Let's begin with a phenylalanine. It sat on a loop of our target, a DUF1033 domain-containing protein from Bacillales, just along the chain from a pair of tryptophans, and our starting antibody Fv gathered its CDR-H2 loop around it.

Here is the target: MYTIIYMKADYEPWWKFEGWEAFIQTNETFETEEQFESALQTKLQHFRLTYDNEETKEGGFWAFWSEDESVFCEACDDDVQIYHGIIALKSEK

And here is the starting antibody: VH: EVQLVQSGAEVKKPGSSVKVSCKASGYTFTRYSMHWVRQAPGQGLEWIGEILVRSGHTKYNQKFKDRATLTVDKSTSTAYMELSSLRSEDTAVYYCARSNYASLYELFDVWGQGTLVTVSS VL: DIQMTQSPSSVSASVGDRVTITCKASQSIYNYLAWYQQKPGKSPKLLIYKFGTLASGVPSRFSDSGSGTDFTLTISSLQPEDFATYFCQQDLESPRTFGGGTKVEIK

In silico complex, binder last:
């Protein structure tokens, strides 16, 4: 089974801090590698057109952001960058 | 000089808790994450968890999630690891280690000197 | 969890010998591997990270090779200060996991 997760948080998706699942916006599953790869490339292309910046980590992680998208973080007592994270997973049941 | 200085050795009874401190100096504390790793006598290394200093976000090894609590005090540049419901199997040297969270790699480039926690009845 | 299996558990060697230590991951970790050295009574010390990058002050006789699941640390000409225990660590995902260690000792 193949999965594409989109999440929105004040950290990049590869950190997966406790409670990160609450920031998931979409969770899409695919039966075949071909369907998954096509969907992944389409989503990445869309995000590249939408956001100014991109960073990646091997193992299926992408972070996208625009510098003017920030939110006040009370724990930080400061504004923090908002990240749009893509996670690509290949898992067996 | 970049340093992590930990609190001293502790002897505890089963069922109690321990809180180990790790004071950072020589660098910008909020630019790094702090990790905790333990080593039982004659054994390998076991990762307990991490805390992102700036925001307080945490991640725990599932083995310790119900018993371990990581915190920081930014005003004193000190990280803390508390482990509750101690058992004899928790006897180990506990290390703090920093990692640069701005890097794609979580590398433990500076370690504390270690804190021996002995759990015996 | 990603299991790291390290071999051999110990090696006896002489000064000047070439020493090779292997580390295997239970799944691909790409190049997210680090090596640490630990001397008795001391905390671990980072040697190599980011595949092939020596930590500050680490001599060039240390090198690594591999990717995916199979990794090797090589000490090209063993020196007296290199007698220690060596650990690999995967840096791909939490929980961070370590190999069981390889003790390099005087023959």
């Amino acid at each position: 089974m193949y999965t594409i997760i989109y999440m929105k948080a004040d950290y990049e998706p590869w950190w997966k801090f406790e409670g990160w699942e609450a920031f998931i916006q979409t969770n899409e599953t695919f039966e075949t590698e071909e369907q998954f790869e096509s969907a992944l490339q389409t989503k990445l292309q869309h995000f590249r057109l939408t956001y100014d910046n991109e960073e990646t980590k091997e193992g299926g992680f992408w972070a996208f952001w625009s510098e003017d998208e920030s939110v006040f973080c009370e724990a930080c007592d400061d504004d923090v960058q908002i990240y749009h994270g893509i996670i690509a997973l290949k898992s067996e049941k | 000089e970049v340093q992590l200085v930990q609190s001293g050795a502790e002897v505890k009874k089963p069922g109690s808790s321990v809180k180990v401190s790790c004071k950072a100096s020589g660098y910008t504390f909020t630019r790094y994450s702090m990790h905790w790793v333990r080593q039982a006598p004659g054994q390998g290394l076991e990762w307990i968890g991490e805390i992102l200093v700036r925001s307080g976000h945490t991640k725990y090894n599932q083995k310790f999630k119900d018993r371990a609590t990581l915190t920081v005090d930014k005003s004193t540049s000190t990280a803390y690891m508390e482990l509750s419901s101690l058992r004899s199997e928790d006897t180990a040297v506990y290390y703090c280690a920093r990692s640069n969270y701005a890097s794609l790699y979580e590398l433990f480039d500076v370690w504390g000197q270690g804190t021996l926690v002995t759990v015996s009845s | 969890d990603i299991q790291m299996t390290q071999s051999p558990s110990s090696v006896s060697a002489s000064v000047g010998d070439r020493v090779t230590i292997t580390c295997k991951a239970s799944q691909s970790i790409y190049n997210y591997l680090a090596w640490y050295q630990q001397k008795p009574g001391k905390s671990p010390k980072l040697l190599i990270y980011k595949f092939g990058t020596l930590a500050s002050g680490v001599p060039s006789r240390f090198s690594d090779s591999g990717s995916g699941t199979d990794f090797t640390l090589t000490i090209s000409s063993l020196q007296p200060e290199d007698f220690a225990t060596y650990f690999c660590q995967q840096d791909l995902e939490s929980p961070r996991t370590f190999g069981g260690g390889t003790k390099v000792e005087i023959k």

I'll mark antibody residues HC or LC, for heavy or light chain, numbered sequentially along each. Every structure and outcome here reflects a computed picture of the interface, not an experiment. Each mutant was built on the best design so far, which I'll call the reference, and compared with it.

## HC T58N + LC D91E

Due to HC T58N + LC D91E, the predicted interaction was undermined. HC T58 had made a backbone-to-backbone hydrogen bond with target E18, while LC D91 only grazed target K57. The mutant could not be placed reliably on the target, and with two mutations together, I can't tell you which was responsible.

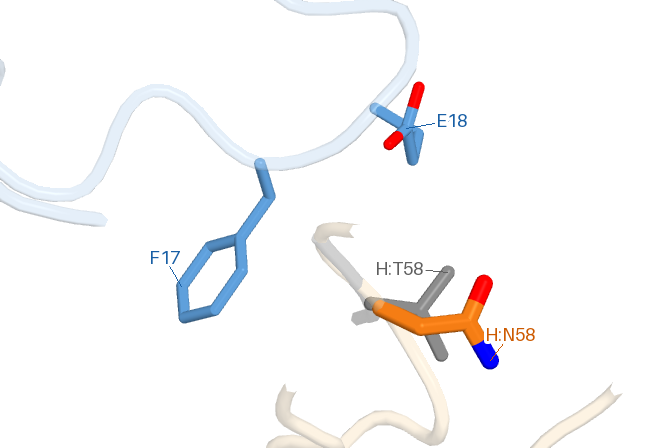
HC T58N overlaid on the reference pose, with the old side chain in gray, the new one in orange, and target F17 and E18 in blue. Here and below, any dashes link polar atoms that lie close in one sampled model; the text goes by what most predictions agree on, which may be fewer bonds.

## LC Y30L

Swapping in LC Y30L left the antibody a weaker predicted binder. This CDR-L1 tyrosine had rested against target E58 and G59. The leucine version gave no dependable pose, but a broad, flat ring may cover that loop better than a branched side chain does. The starting design remained the reference.

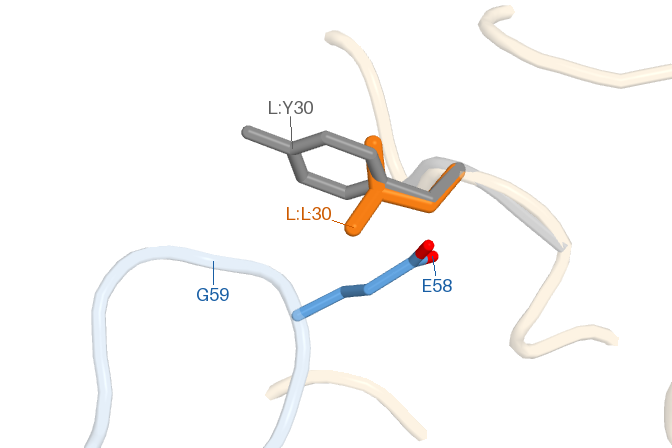
LC Y30L overlaid on the reference pose, beside target E58 and G59.

## HC L104K

The antibody bearing HC L104K far outperformed the reference in the prediction. Leucine at this CDR-H3 position had lain against target W14 and K57. Lysine kept both contacts and added a salt bridge to target E55, a hydrogen bond to the backbone of target T56, and another from its own backbone to target K57.

Think of lysine as a greasy stalk with a charged tip. The stalk probably did leucine's job, while the tip reached polar partners that leucine could not use. This mutant became the reference.

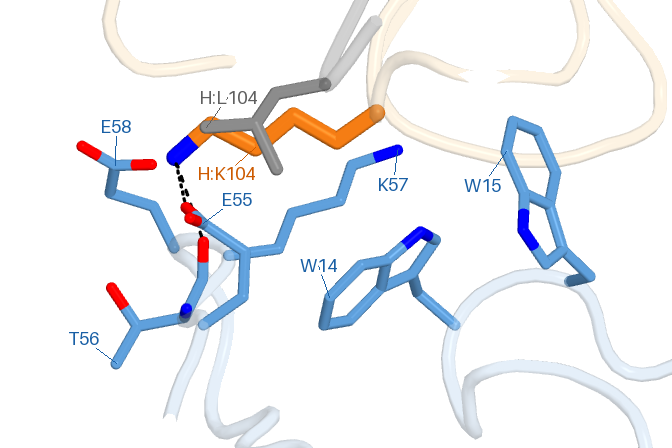
HC L104K among target W14, E55, T56 and K57.

## HC S103R + LC D91N

Swapped into the reference, HC S103R + LC D91N severely impaired modelled binding. HC S103 had only brushed target W15, as LC D91 had target K57, and no trustworthy pose emerged afterward. Such light contacts don't explain so large a loss. Both mutations were dropped.

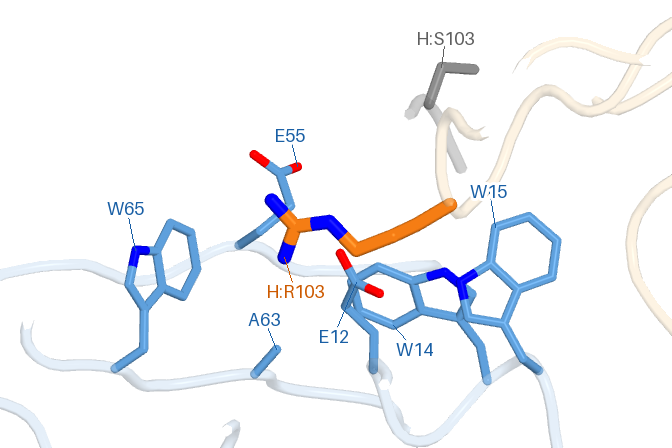
HC S103R overlaid on the reference pose, near target E12, W14, W15 and E55.

## HC Y101R

With HC Y101R, the computed interaction was badly undermined. The CDR-H3 tyrosine had lightly touched target E12 and W15. You might expect arginine to welcome a nearby glutamate, but the mutant found no reliable placement. Perhaps the space beside the tryptophan suited a rigid ring better than a flexible charge. Tyrosine stayed.

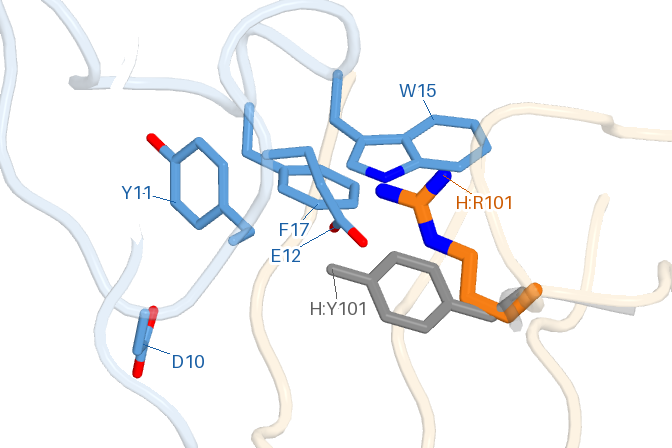
HC Y101R overlaid on the reference pose, near target E12, W15 and F17.

## HC L52F

Swapping in HC L52F made for a much weaker predicted binder. The CDR-H2 leucine had packed against target F17, our opening phenylalanine, and its replacement gave no convincing pose. HC E50, H57 and K59 also pressed on that ring, so I suspect there was little room for anything bulkier. The reference stood.

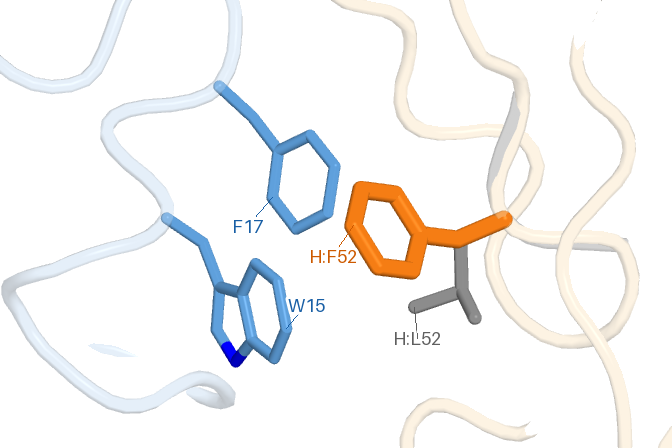
HC L52F overlaid on the reference pose, beside target W15 and F17.

## HC L107Y + LC R96Y

The antibody bearing HC L107Y + LC R96Y was predicted to outperform the reference. HC position 107 had no lasting target contact before or after. In CDR-L3, LC R96 had held a positive charge close to target K57, whereas the neutral tyrosine just grazed target W15. Elsewhere, HC K59 moved its hydrogen bond from the backbone of target K16 to that of W15, and LC Y30 lost its contact with target G59.

Relief of charge repulsion is a plausible reading, although neither mutation was tested alone. Both were carried forward.

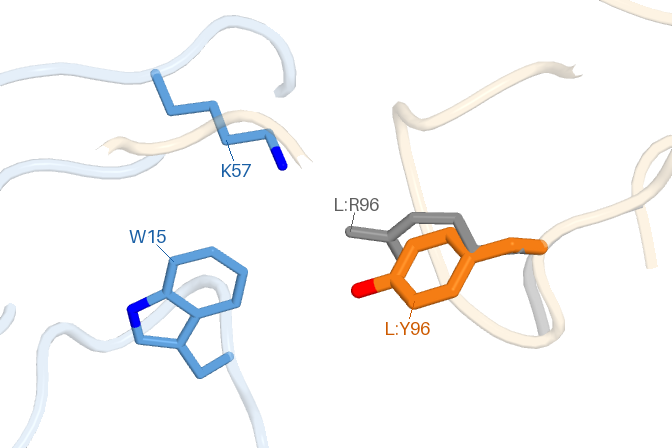
LC R96Y with target W15 and K57.

## LC Y30K + LC Y32I

Introduced into the reference, LC Y30K + LC Y32I sharply impaired predicted binding. Both tyrosines had leaned on target E58, and LC Y32 also hydrogen-bonded to it and packed against target K57. The mutant's placement was uncertain. Losing both rings probably loosened CDR-L1's hold, though we can't divide the blame, and neither mutation was kept.

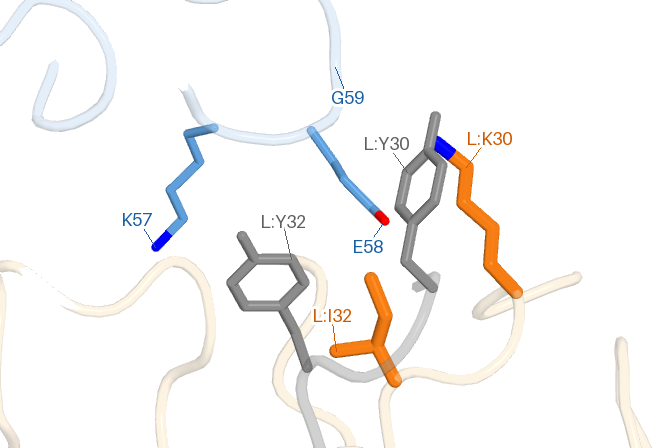
LC Y30K + LC Y32I with target K57, E58 and G59.

## HC S103W + LC Y30N

Due to HC S103W + LC Y30N, the modelled interaction was greatly weakened. Where HC S103 had skimmed target W15, the tryptophan's backbone hydrogen-bonded to target W14. LC N30 kept the tyrosine's contact with target E58 and added a hydrogen bond to it. Meanwhile, HC K59 gained packing against target K16, and HC Y101 lost its packing against target F17.

Those contacts don't readily account for the drop, so be wary of judging a design by its new hydrogen bonds. The pair was discarded.

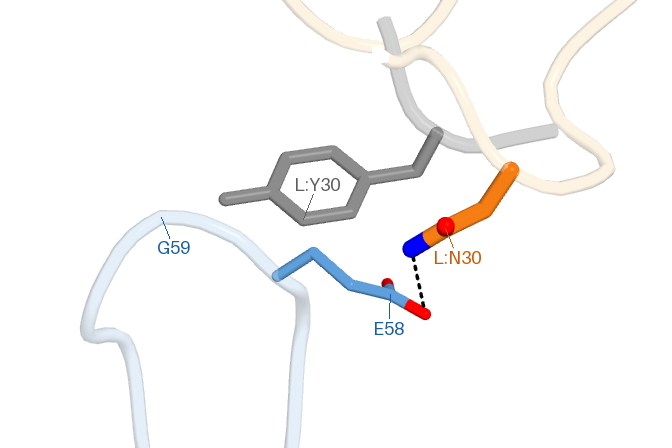
LC Y30N with target E58 and G59.

## HC R54M

Swapping in HC R54M left the antibody about as good a predicted binder as before. The CDR-H2 arginine had touched target C76, formed a salt bridge with target D78, and hydrogen-bonded to the backbone of target D79. Methionine simply lay against target C76 and D78. The polar bonds may have gained little over bonding to water, or packing may have compensated. The reference kept its arginine.

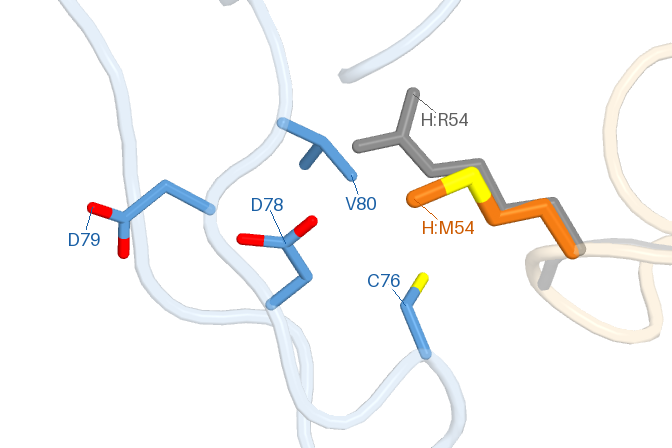
HC R54M with target C76, D78, D79 and V80.

## HC E50R + LC Y32P

The antibody bearing HC E50R + LC Y32P fell far short of the reference in the prediction. HC E50 had bordered target F17, LC Y32 had engaged target K57 and E58, and the mutant had no reliable pose. Arginine reversed a charge and added bulk, while proline removed an aromatic ring and constrained the backbone. Either could have done the damage, and neither went forward.

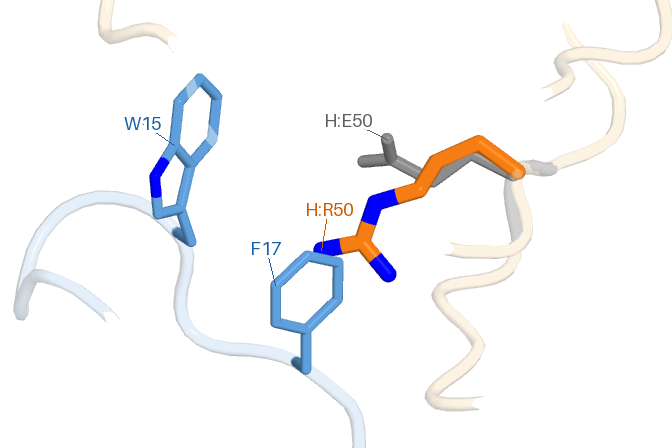
HC E50R overlaid on the reference pose, near target W15 and F17.

## LC L92Y

Swapped into the reference, LC L92Y did not appreciably alter computed binding. This CDR-L3 position kept its backbone hydrogen bond to target K57. Tyrosine added packing against target K57 and E58, plus a hydrogen bond to the latter's backbone. However, HC Y101 lost its packing on target F17, and HC K104 its backbone hydrogen bond to target K57. Gains and losses may have cancelled, and leucine stayed.

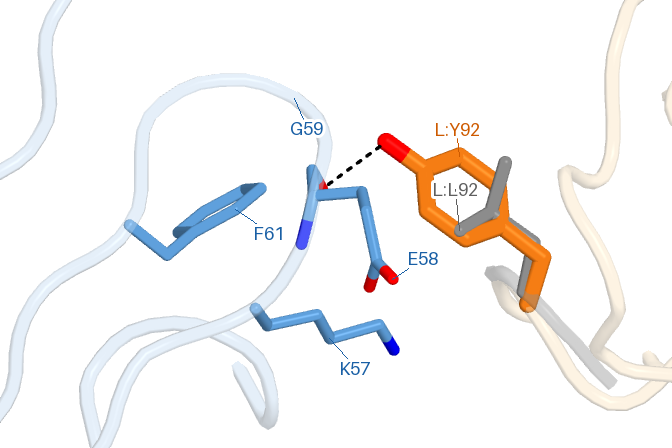
LC L92Y with target K57, E58, G59 and F61.

## LC D91R

Owing to LC D91R, the predicted interaction was severely undermined. The aspartate had scarcely reached target K57, and the arginine mutant could not be placed with confidence, so the reference stood. Recall that glutamate and asparagine here also appeared in poorer mutants, though each with a second mutation. Aspartate may have supported the antibody's own loops, but the target contacts don't settle it.

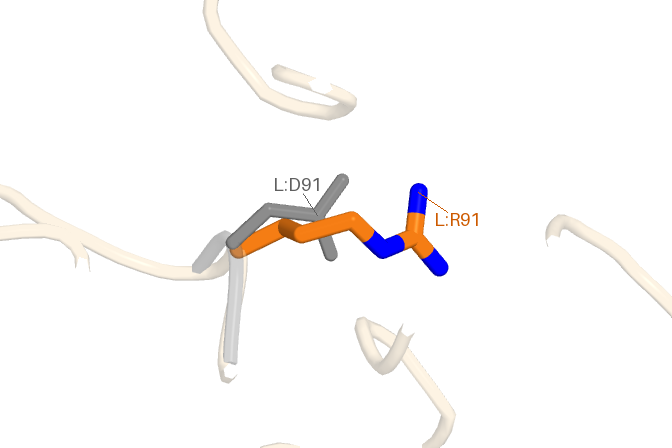
LC D91R overlaid on the reference pose, with no target residue near enough to draw.

## HC E106V

Swapping in HC E106V left the antibody a stronger predicted binder. Both glutamate and valine packed against target W15 from CDR-H3, while HC K59 shifted its hydrogen bond from the backbone of target W15 back to that of K16. A carboxylate is costly to pull out of water, so valine probably made the tryptophan contact more cheaply. This mutant became the reference.

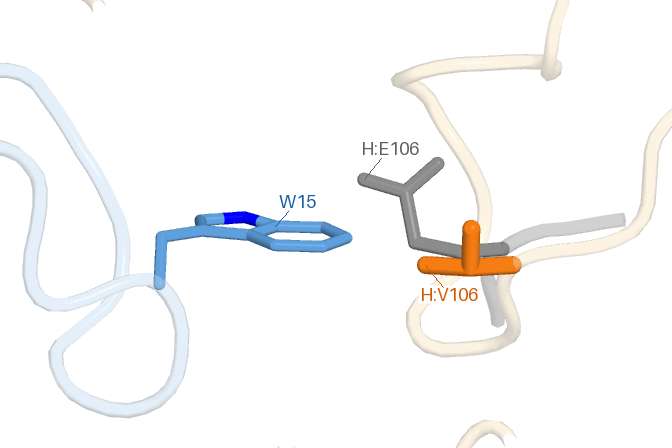
HC E106V beside target W15.

## LC L92Y on the new reference

The antibody bearing LC L92Y, now alongside HC V106, was predicted to perform like the reference. Tyrosine again preserved leucine's backbone bond to target K57, packed against target K57 and E58, and hydrogen-bonded to the latter's backbone. Again HC K104 lost its backbone bond to target K57, suggesting a similar trade. The mutation was not kept.

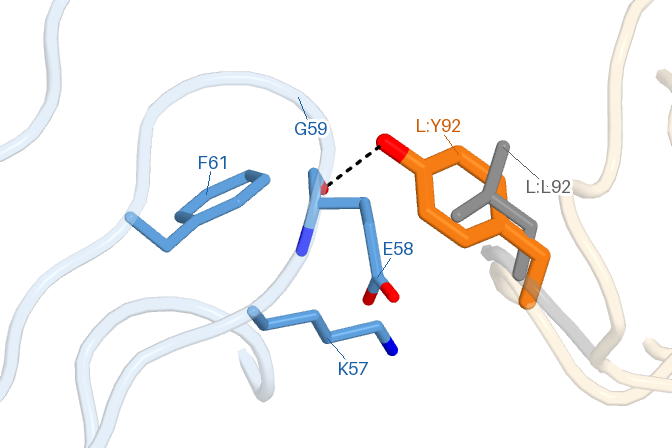
LC L92Y beside target K57, E58, G59 and F61.

## What this target wanted

The best design carried HC L104K + HC E106V + HC L107Y + LC R96Y. It ranked far above the start, with a confidently predicted interface.

Here is its sequence: VH: EVQLVQSGAEVKKPGSSVKVSCKASGYTFTRYSMHWVRQAPGQGLEWIGEILVRSGHTKYNQKFKDRATLTVDKSTSTAYMELSSLRSEDTAVYYCARSNYASKYVYFDVWGQGTLVTVSS VL: DIQMTQSPSSVSASVGDRVTITCKASQSIYNYLAWYQQKPGKSPKLLIYKFGTLASGVPSRFSDSGSGTDFTLTISSLQPEDFATYFCQQDLESPYTFGGGTKVEIK

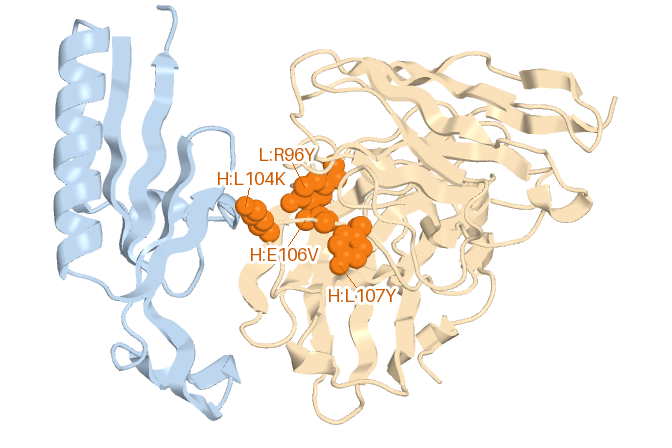
The whole final complex, with the target in pale blue, the antibody in pale orange, and side chains that differ from the start as orange spheres.

So what should you take home? Around target W15 and F17, the predictions favored modest nonpolar side chains, valine at HC 106 and leucine at HC 52, along with tyrosine at HC 101. Along target E55 to E58, they favored lysine at HC 104 and tyrosine at LC 30. Tyrosine at LC 32 and a neutral residue at LC 96 also looked preferable, though only from paired mutations. HC T58, Y60 and K65 held target E18, but none was tested alone.

There was some freedom, since methionine at HC 54 and tyrosine at LC 92 made little difference. The predictions argued against phenylalanine at HC 52, arginine at HC 101 or LC 91, and, less certainly, bulk at HC 103. Above all, they favored placing positive charge precisely, as with the lysine that reached target E55, over adding it wherever the target looked acidic.